Student: The target is the bacterial phosphocarrier protein Hpr.

Target sequence: MTSRTADVMIVNKRGLHARAAAKFVGVARGFEAQLRVTRDGECADGRSIMDLLMLGAGPGISLTLTAEGADAPALVGALKALVESGFDEGE

Starting nanobody: EVQLVESGGGLVQPGRSLTLSCAASGFSISGKLVGWYRQAPGKQRELVAAIIDDVPEYADSVKGRFTISRDNAKNSIYLQMNSLRPEDTALYYCAIAADLDITSFSEEKFDYWGQGTQVTVSS

In silico complex, binder last:
């Protein structure tokens, strides 16, 4: 069983808002691995827009991605790239 | 003027299905957050389903039974409700948030609301 953990930081001005969360979830649902996202001890289902929004992650906030499953490394890599790009928002 | 008109509600027996429709005018739904809320007698309005671009989100109580969709060409939003239960009895509203910078699905984040369509699930 493959597990992968990575820390990422929110860099876009709008943070983890509805559109960003939708992009995140859209990527995550393309993989088989289970995904948890943690902020300061609060845990969210990485495949749920509502859970992610409740983390309240703004610019500069760090999140921990924890994935479990055969494709966990690919999932974490894809999400890390998305978050580091600022969710492709251009600001 | 923006208008949202819901239709498709009615009285149905438990276990049956209904499809709700919401026709939008005066405003393009493309690129917006669109959703369905419901309000049962004596209760607060609650989110049923929302969709951002092509990514849907559901309340836990309806996951696996309800499907939200949109048709941008028809400027319409749909809610397919399967395996209906008496607890699904409510006035169902469609709603649109024009701004996707929102950080919650609280009803105050939605800019436009329909008048609602009644769904009653009863023997």
């Amino acid at each position: 069983m493959t597990s992968r953990t990575a820390d990422v930081m929110i860099v876009n001005k709008r943070g983890l808002h509805a559109r960003a969360a939708a992009k995140f979830v859209g990527v995550a649902r393309g993989f088989e691995a289970q995904l948890r996202v943690t902020r300061d001890g609060e845990c969210a289902d990485g495949r749920s827009i509502m859970d992610l929004l409740m983390l309240g992650a703004g610019p500069g906030i760090s999140l921990t991605l924890t994935a479990e499953g055969a494709d966990a490394p690919a999932l974490v890599g894809a999400l890390k790239a998305l978050v580091e790009s600022g969710f492709d928002e251009g600001e | 003027e923006v208008q949202l008109v819901e239709s498709g509600g009615g009285l149905v027996q438990p276990g049956r299905s209904l499809t709700l429709s919401c026709a939008a005018s005066g405003f393009s739904i493309s690129g917006k957050l669109v959703g369905w809320y419901r309000q049962a007698p004596g209760k607060q309005r609650e989110l049923v389903a929302a969709i951002i671009d092509d990514v849907p989100e559901y309340a836990d109580s309806v996951k696996g039974r309800f499907t939200i969709s949109r048709d941008n060409a028809k400027n319409s939003i749909y809610l397919q409700m399967n395996s209906l239960r008496p607890e699904d009895t409510a006035l169902y509203y469609c709603a649109i948030a024009a701004d996707l910078d929102i950080t919650s699905f609280s009803e105050e984040k939605f800019d436009y609301w329909g008048q609602g369509t009644q769904v009653t699930v009863s023997s």

Tutor: Every structure and binding effect we discuss is inferred by computation, not observed in an experiment.

Student: Numbering sequentially along each chain, suppose the nanobody acquires A59P in CDR2. Which way does binding move?

Tutor: Probably nowhere; the prediction stays flat. A59 has no steady contact with the target, and proline only grazes the target's M50, so there seems little to gain or lose. The starting design remains the current lead.

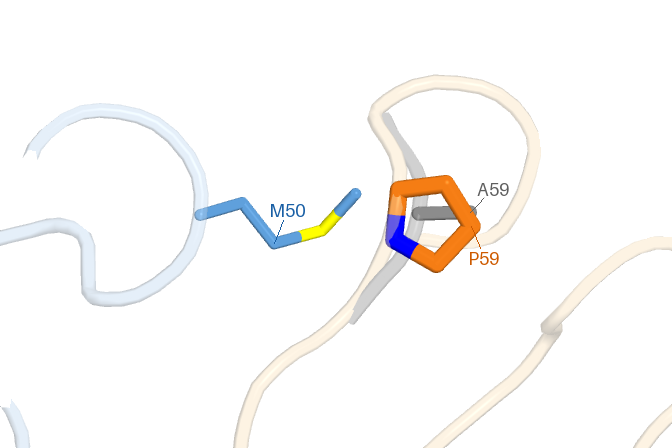
A59P beside target M50, with the old side chain in gray, the new one in orange and target residues in blue. Throughout, dashed lines are the polar contacts of just the one model drawn; a bond that most other predictions lack is treated as absent in the text.

Student: How does Y58M, next door, alter engagement with the target?

Tutor: It leaves predicted engagement about the same. Tyrosine and methionine each just brush the target's M50. The binder's E57 gains a hydrogen bond to the M50 backbone, but with no clear benefit, and the change is not kept.

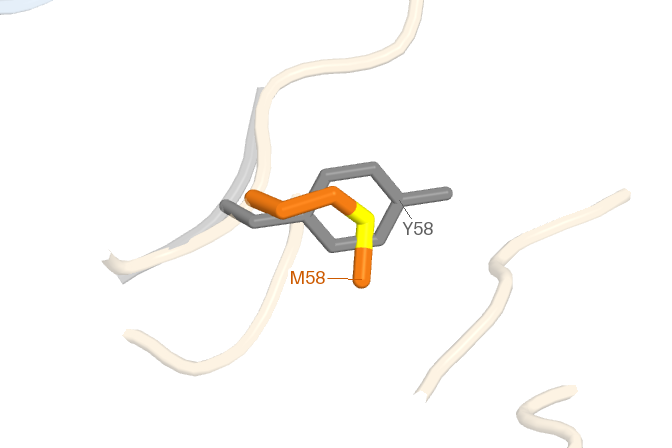
Y58M, with no target residue near enough to be drawn.

Student: What is the effect of T103I with S104F, in CDR3?

Tutor: Negative, and strongly so in the prediction. T103 and S104 make only glancing contact with the target's L53, yet with both replaced the nanobody cannot be placed reliably on the target. The loop may not accommodate greasier, bulkier residues here, though neither change can be blamed alone.

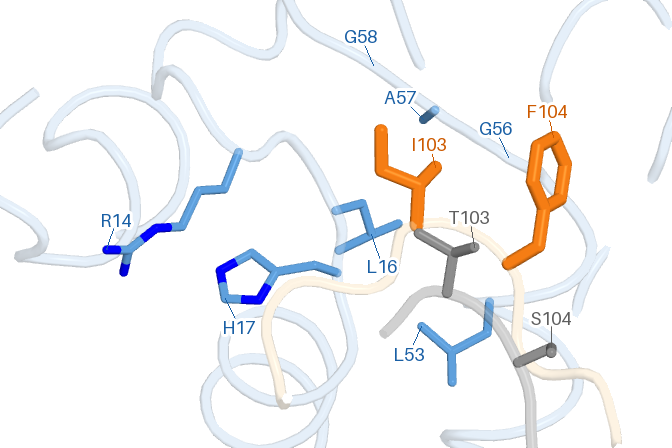
T103I and S104F, with target residues including R14, H17 and L53.

Student: If the current lead acquires E57W in CDR2 and T103Y, where does binding go?

Tutor: Far downward, by prediction. The binder's E57 forms a salt bridge with the target's R29, hydrogen bonds to S48 and the I49 backbone, and rests against S48, I49 and M50. With both aromatic residues in place, no dependable bound arrangement emerges. Losing that polar network is a plausible cause, but T103Y may contribute.

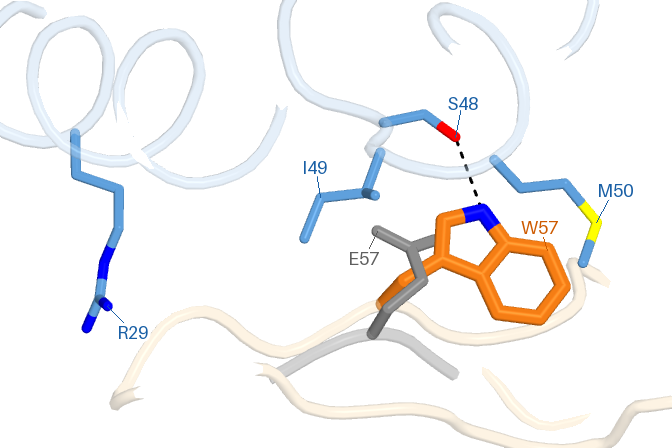
E57W among target R29, S48, I49 and M50.

Student: How does E57H alone affect engagement?

Tutor: It greatly weakens predicted engagement, and the modelled complex is again uncertain. This design isolates position 57. Histidine can form hydrogen bonds but has no negative charge, which suggests that this spot prefers a carboxylate to meet the target's serine hydroxyl and backbone amide.

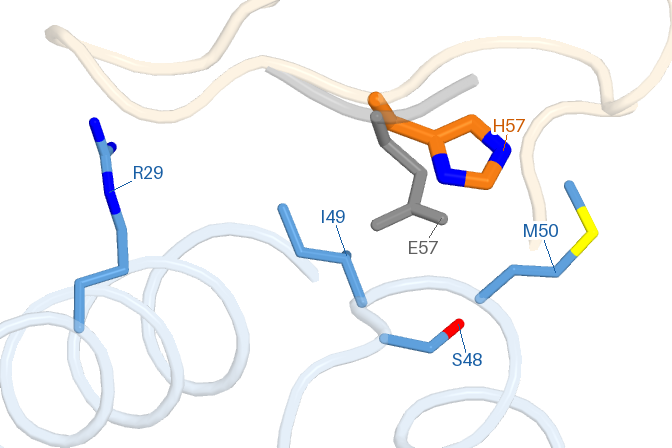
E57H among target R29, S48, I49 and M50.

Student: What is the verdict on F105L in CDR3?

Tutor: Neutral, as computed. F105 lies on a hydrophobic patch formed by the target's I49, M50 and L53. Leucine gives up I49 but still covers the other two, so a smaller nonpolar side chain appears sufficient. The current lead keeps phenylalanine.

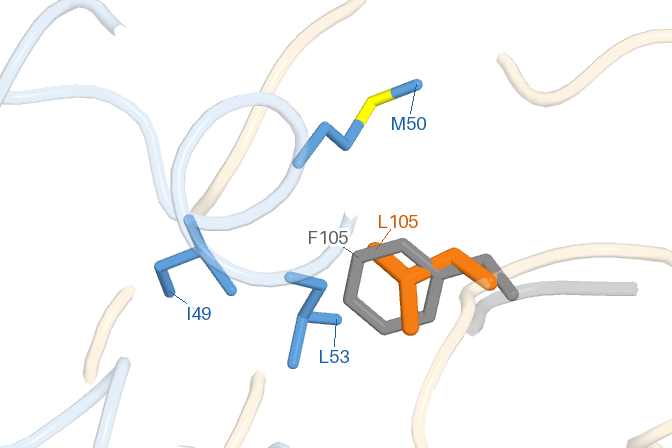
F105L beside target I49, M50 and L53.

Student: Suppose the same loop acquires L100N. Which direction does binding take?

Tutor: It is expected to stay level. Both residues lean on the target's R19 and hydrogen bond to H17 through their own backbone, which may be why the side chain matters little. The binder's D53 also gains a salt bridge with R19, without a clear advantage, so leucine stays.

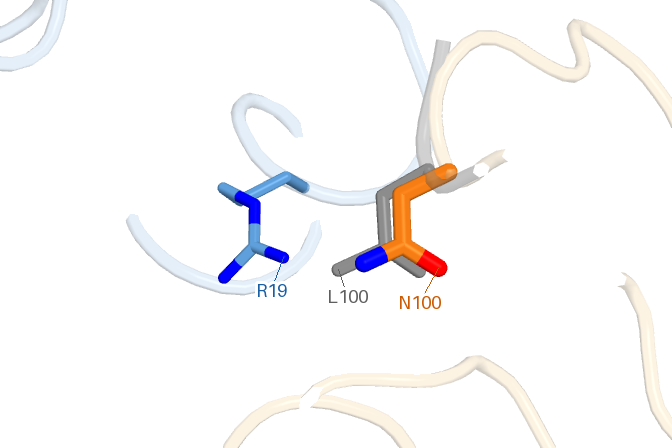
L100N beside target R19.

Student: What does P56D, in CDR2, do to engagement?

Tutor: It leaves modelled engagement essentially unchanged. Aspartate retains the backbone hydrogen bond to the target's R29 and adds a salt bridge to it, but the binder's E57 loses its own bridge to that arginine. Binder I52 and V55 also lose contact with target I49 and A22, respectively. Gains and losses seem to cancel, and the starting design is still the current lead.

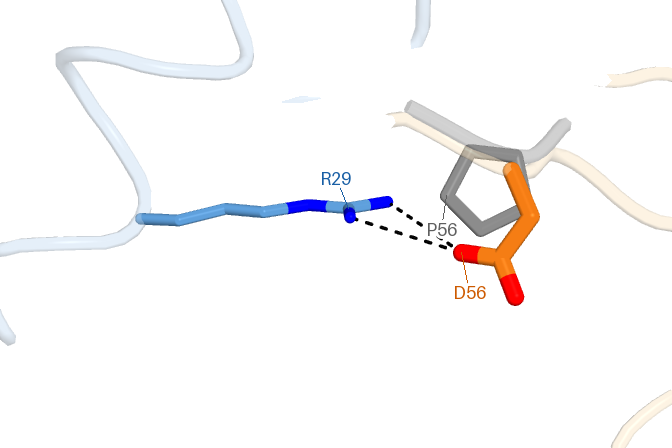
P56D beside target R29.

Student: What is the effect of D101Y in CDR3?

Tutor: Positive, by a large predicted margin. D101 lies against the target's R14 and forms a salt bridge with it. Tyrosine gives up the charge pair but contacts both R14 and H17, and a broad ring plausibly suits the flat faces of arginine and histidine.

Elsewhere, binder I52 trades target I49 for R19, binder D53 forms a salt bridge with R19, and binder E57 hydrogen bonds to the target's M50 backbone. This design becomes the current lead.

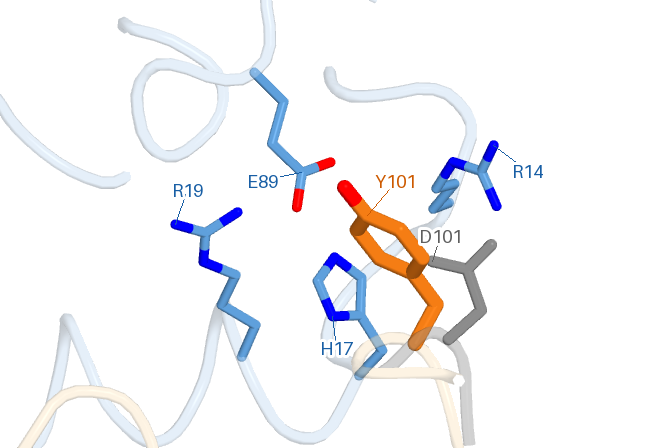
D101Y among target R14, H17, R19 and E89.

Student: If that lead acquires Y101I and F105Y, which way does binding move?

Tutor: Sharply downward, the prediction says, with no trustworthy placement on the target. Isoleucine removes the ring beside the target's R14 and H17, while tyrosine brings a hydroxyl to the nonpolar patch of I49, M50 and L53. Either could do harm, and this design cannot separate them.

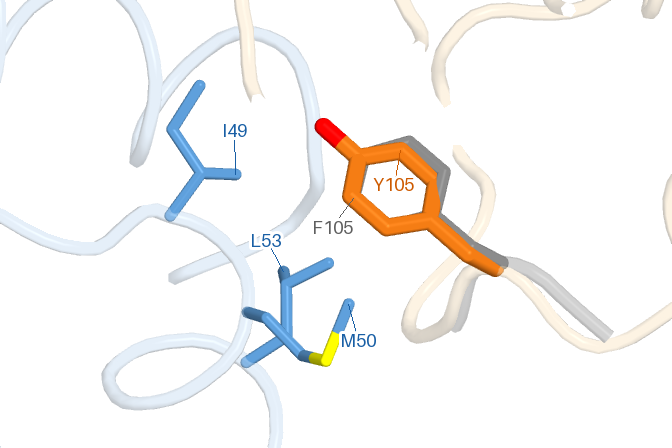
F105Y beside target I49, M50 and L53.

Student: How does Y101N by itself alter engagement?

Tutor: It weakens computed engagement a great deal. Asparagine still touches the target's R14 but no longer H17. The target's R19 also loses its packing with binder I52 and D53, and its backbone hydrogen bond with binder L100. Both aspartate and asparagine fall well short of tyrosine, so the larger ring probably helps seat the surrounding interface. Y101 stays.

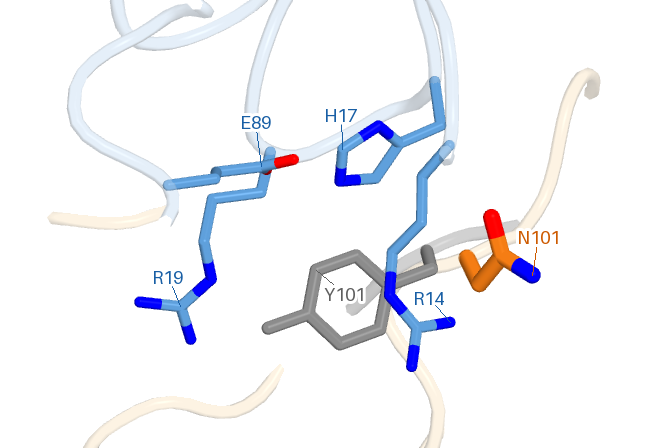
Y101N among target R14, H17, R19 and E89.

Student: What word describes the effect of E57Y with T103A?

Tutor: Negative, with a large predicted loss. In the current lead, E57 hydrogen bonds to the target's S48 and the backbone of I49 and M50, whereas tyrosine merely rests on M50. Alanine gives up T103's contact with target H17 and only skims L53. The backbone hydrogen bond to target R29 shifts from binder P56 to D54, and binder I52 leaves target R19. The lost bonds at 57 are a likely cause, although T103A may share responsibility.

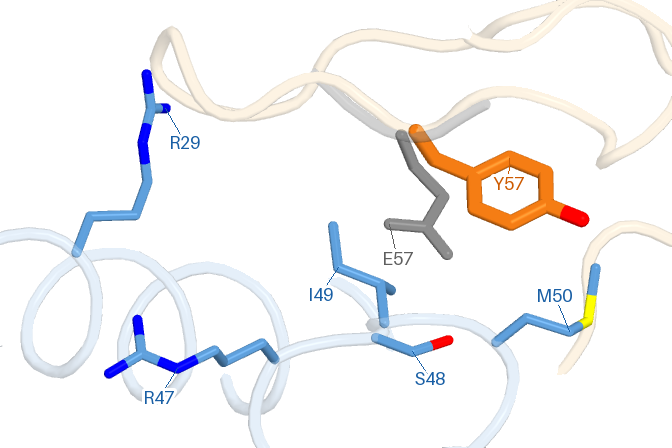
E57Y among target R29, R47, S48, I49 and M50.

Student: Suppose the current lead takes I52V and P56D, both in CDR2. Where does binding go?

Tutor: Upward, in the prediction. Valine keeps isoleucine's contacts with the target's A18 and A22, two small nonpolar residues on a helix, and touches I49 in place of R19. D56 adds a salt bridge to target R29 while preserving the backbone hydrogen bond. P56D alone is neutral in the starting design, but that design lacks Y101, so we cannot assign the gain to either change. Both carry forward in the current lead.

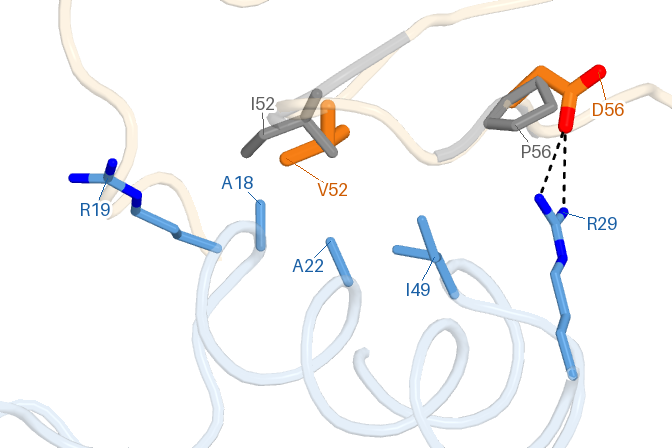
I52V and P56D with target A18, R19, A22, R29 and I49.

Student: How does E57F affect engagement now?

Tutor: It is predicted to weaken it. Phenylalanine lies against the target's I49, but its ring cannot replace the hydrogen bonds to S48 and the neighboring backbone. Binder V52 also exchanges target A18 and I49 for R19, and binder V55 loses target V25. Nonpolar contact seems a poor substitute here, and the change is dropped.

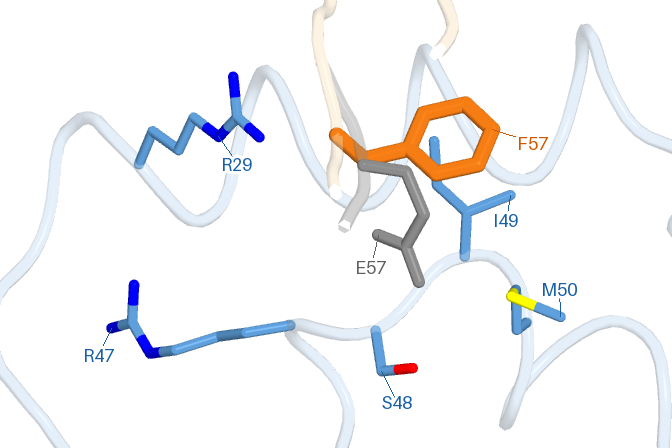
E57F among target R29, R47, S48, I49 and M50.

Student: And the effect of E57D?

Tutor: Positive, as modelled. Aspartate keeps the hydrogen bonds to the target's S48 and the backbone of I49 and M50, though it no longer packs against M50. Over in CDR3, the binder's Y101 now touches target R19 and hydrogen bonds to it. A carboxylate on a shorter side chain may let the nanobody settle more favorably. This design becomes the current lead.

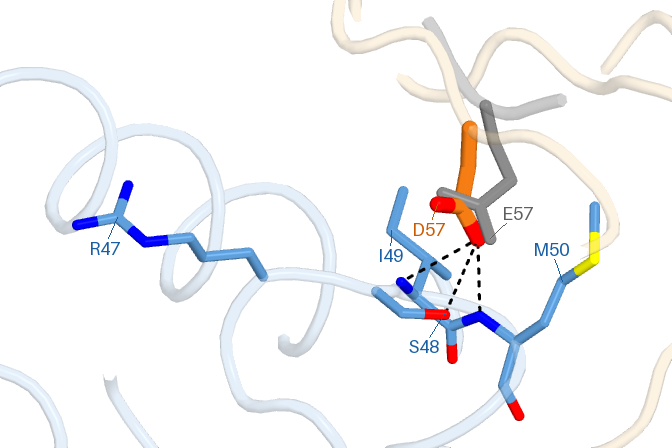
E57D among target R47, S48, I49 and M50.

Student: If that lead acquires D56G, which direction does binding move?

Tutor: Downward, according to the prediction. Glycine preserves the backbone hydrogen bond to the target's R29 but cannot form the salt bridge, and binder Y101 stops packing against target R19. The missing charge may matter, as may glycine's extra flexibility, since uncharged but rigid proline does about as well as aspartate in the starting design. D56 stays.

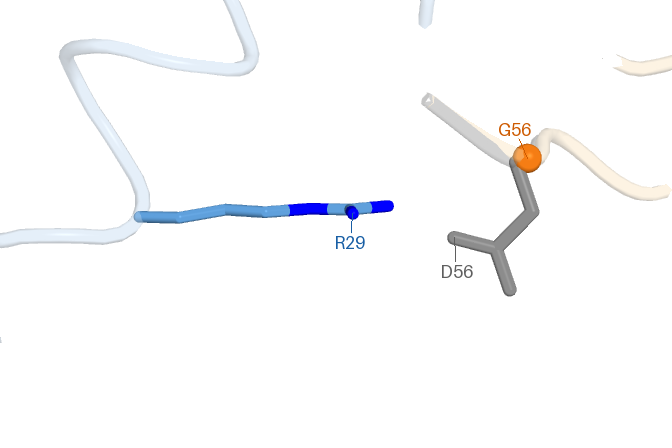
D56G beside target R29.

Student: Which design is best overall?

Tutor: The one carrying I52V, P56D, E57D and D101Y. It is predicted to bind far better than the starting nanobody, and its interface is modelled with confidence.

Final sequence: EVQLVESGGGLVQPGRSLTLSCAASGFSISGKLVGWYRQAPGKQRELVAAIVDDVDDYADSVKGRFTISRDNAKNSIYLQMNSLRPEDTALYYCAIAADLYITSFSEEKFDYWGQGTQVTVSS

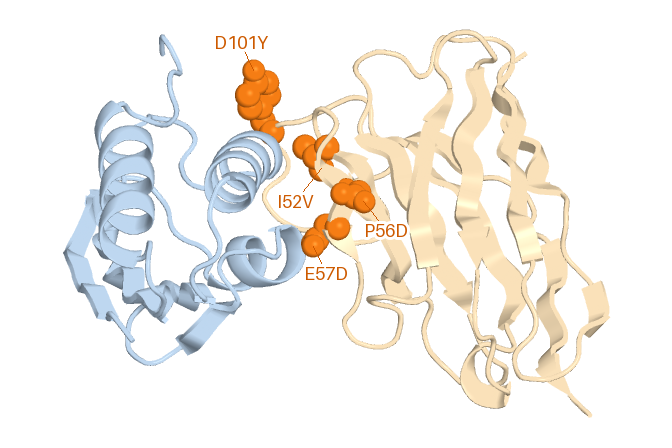
The whole final complex, with the target in pale blue, the binder in pale orange and the side chains that differ from the start as orange spheres.

Student: So what does this target want from a binder?

Tutor: The predictions point most clearly to two binder positions. At 101 they favor tyrosine, spread across the target's R14, H17 and R19. At 57 they favor a carboxylate, preferably aspartate, hydrogen bonded to the target's S48 and the backbone of I49 and M50.

Around these, the favored design pairs binder D53 and D56 with target R19 and R29, and sets valines at 52 and 55 against the nonpolar surface around target A22 and I49. Binder 105 covers the patch at target M50 and L53, where phenylalanine and leucine do about equally well in the starting design. Binder L100 and I102 supply backbone hydrogen bonds. In the framework, L47 touches target M50 and K63 pairs with target D45, though no design tests them.

The predictions advise against histidine or other aromatic rings at 57, small polar residues at 101, and glycine at 56. They also disfavor T103I with S104F, and Y101I with F105Y, although those warnings apply to the pairs and not to any one change.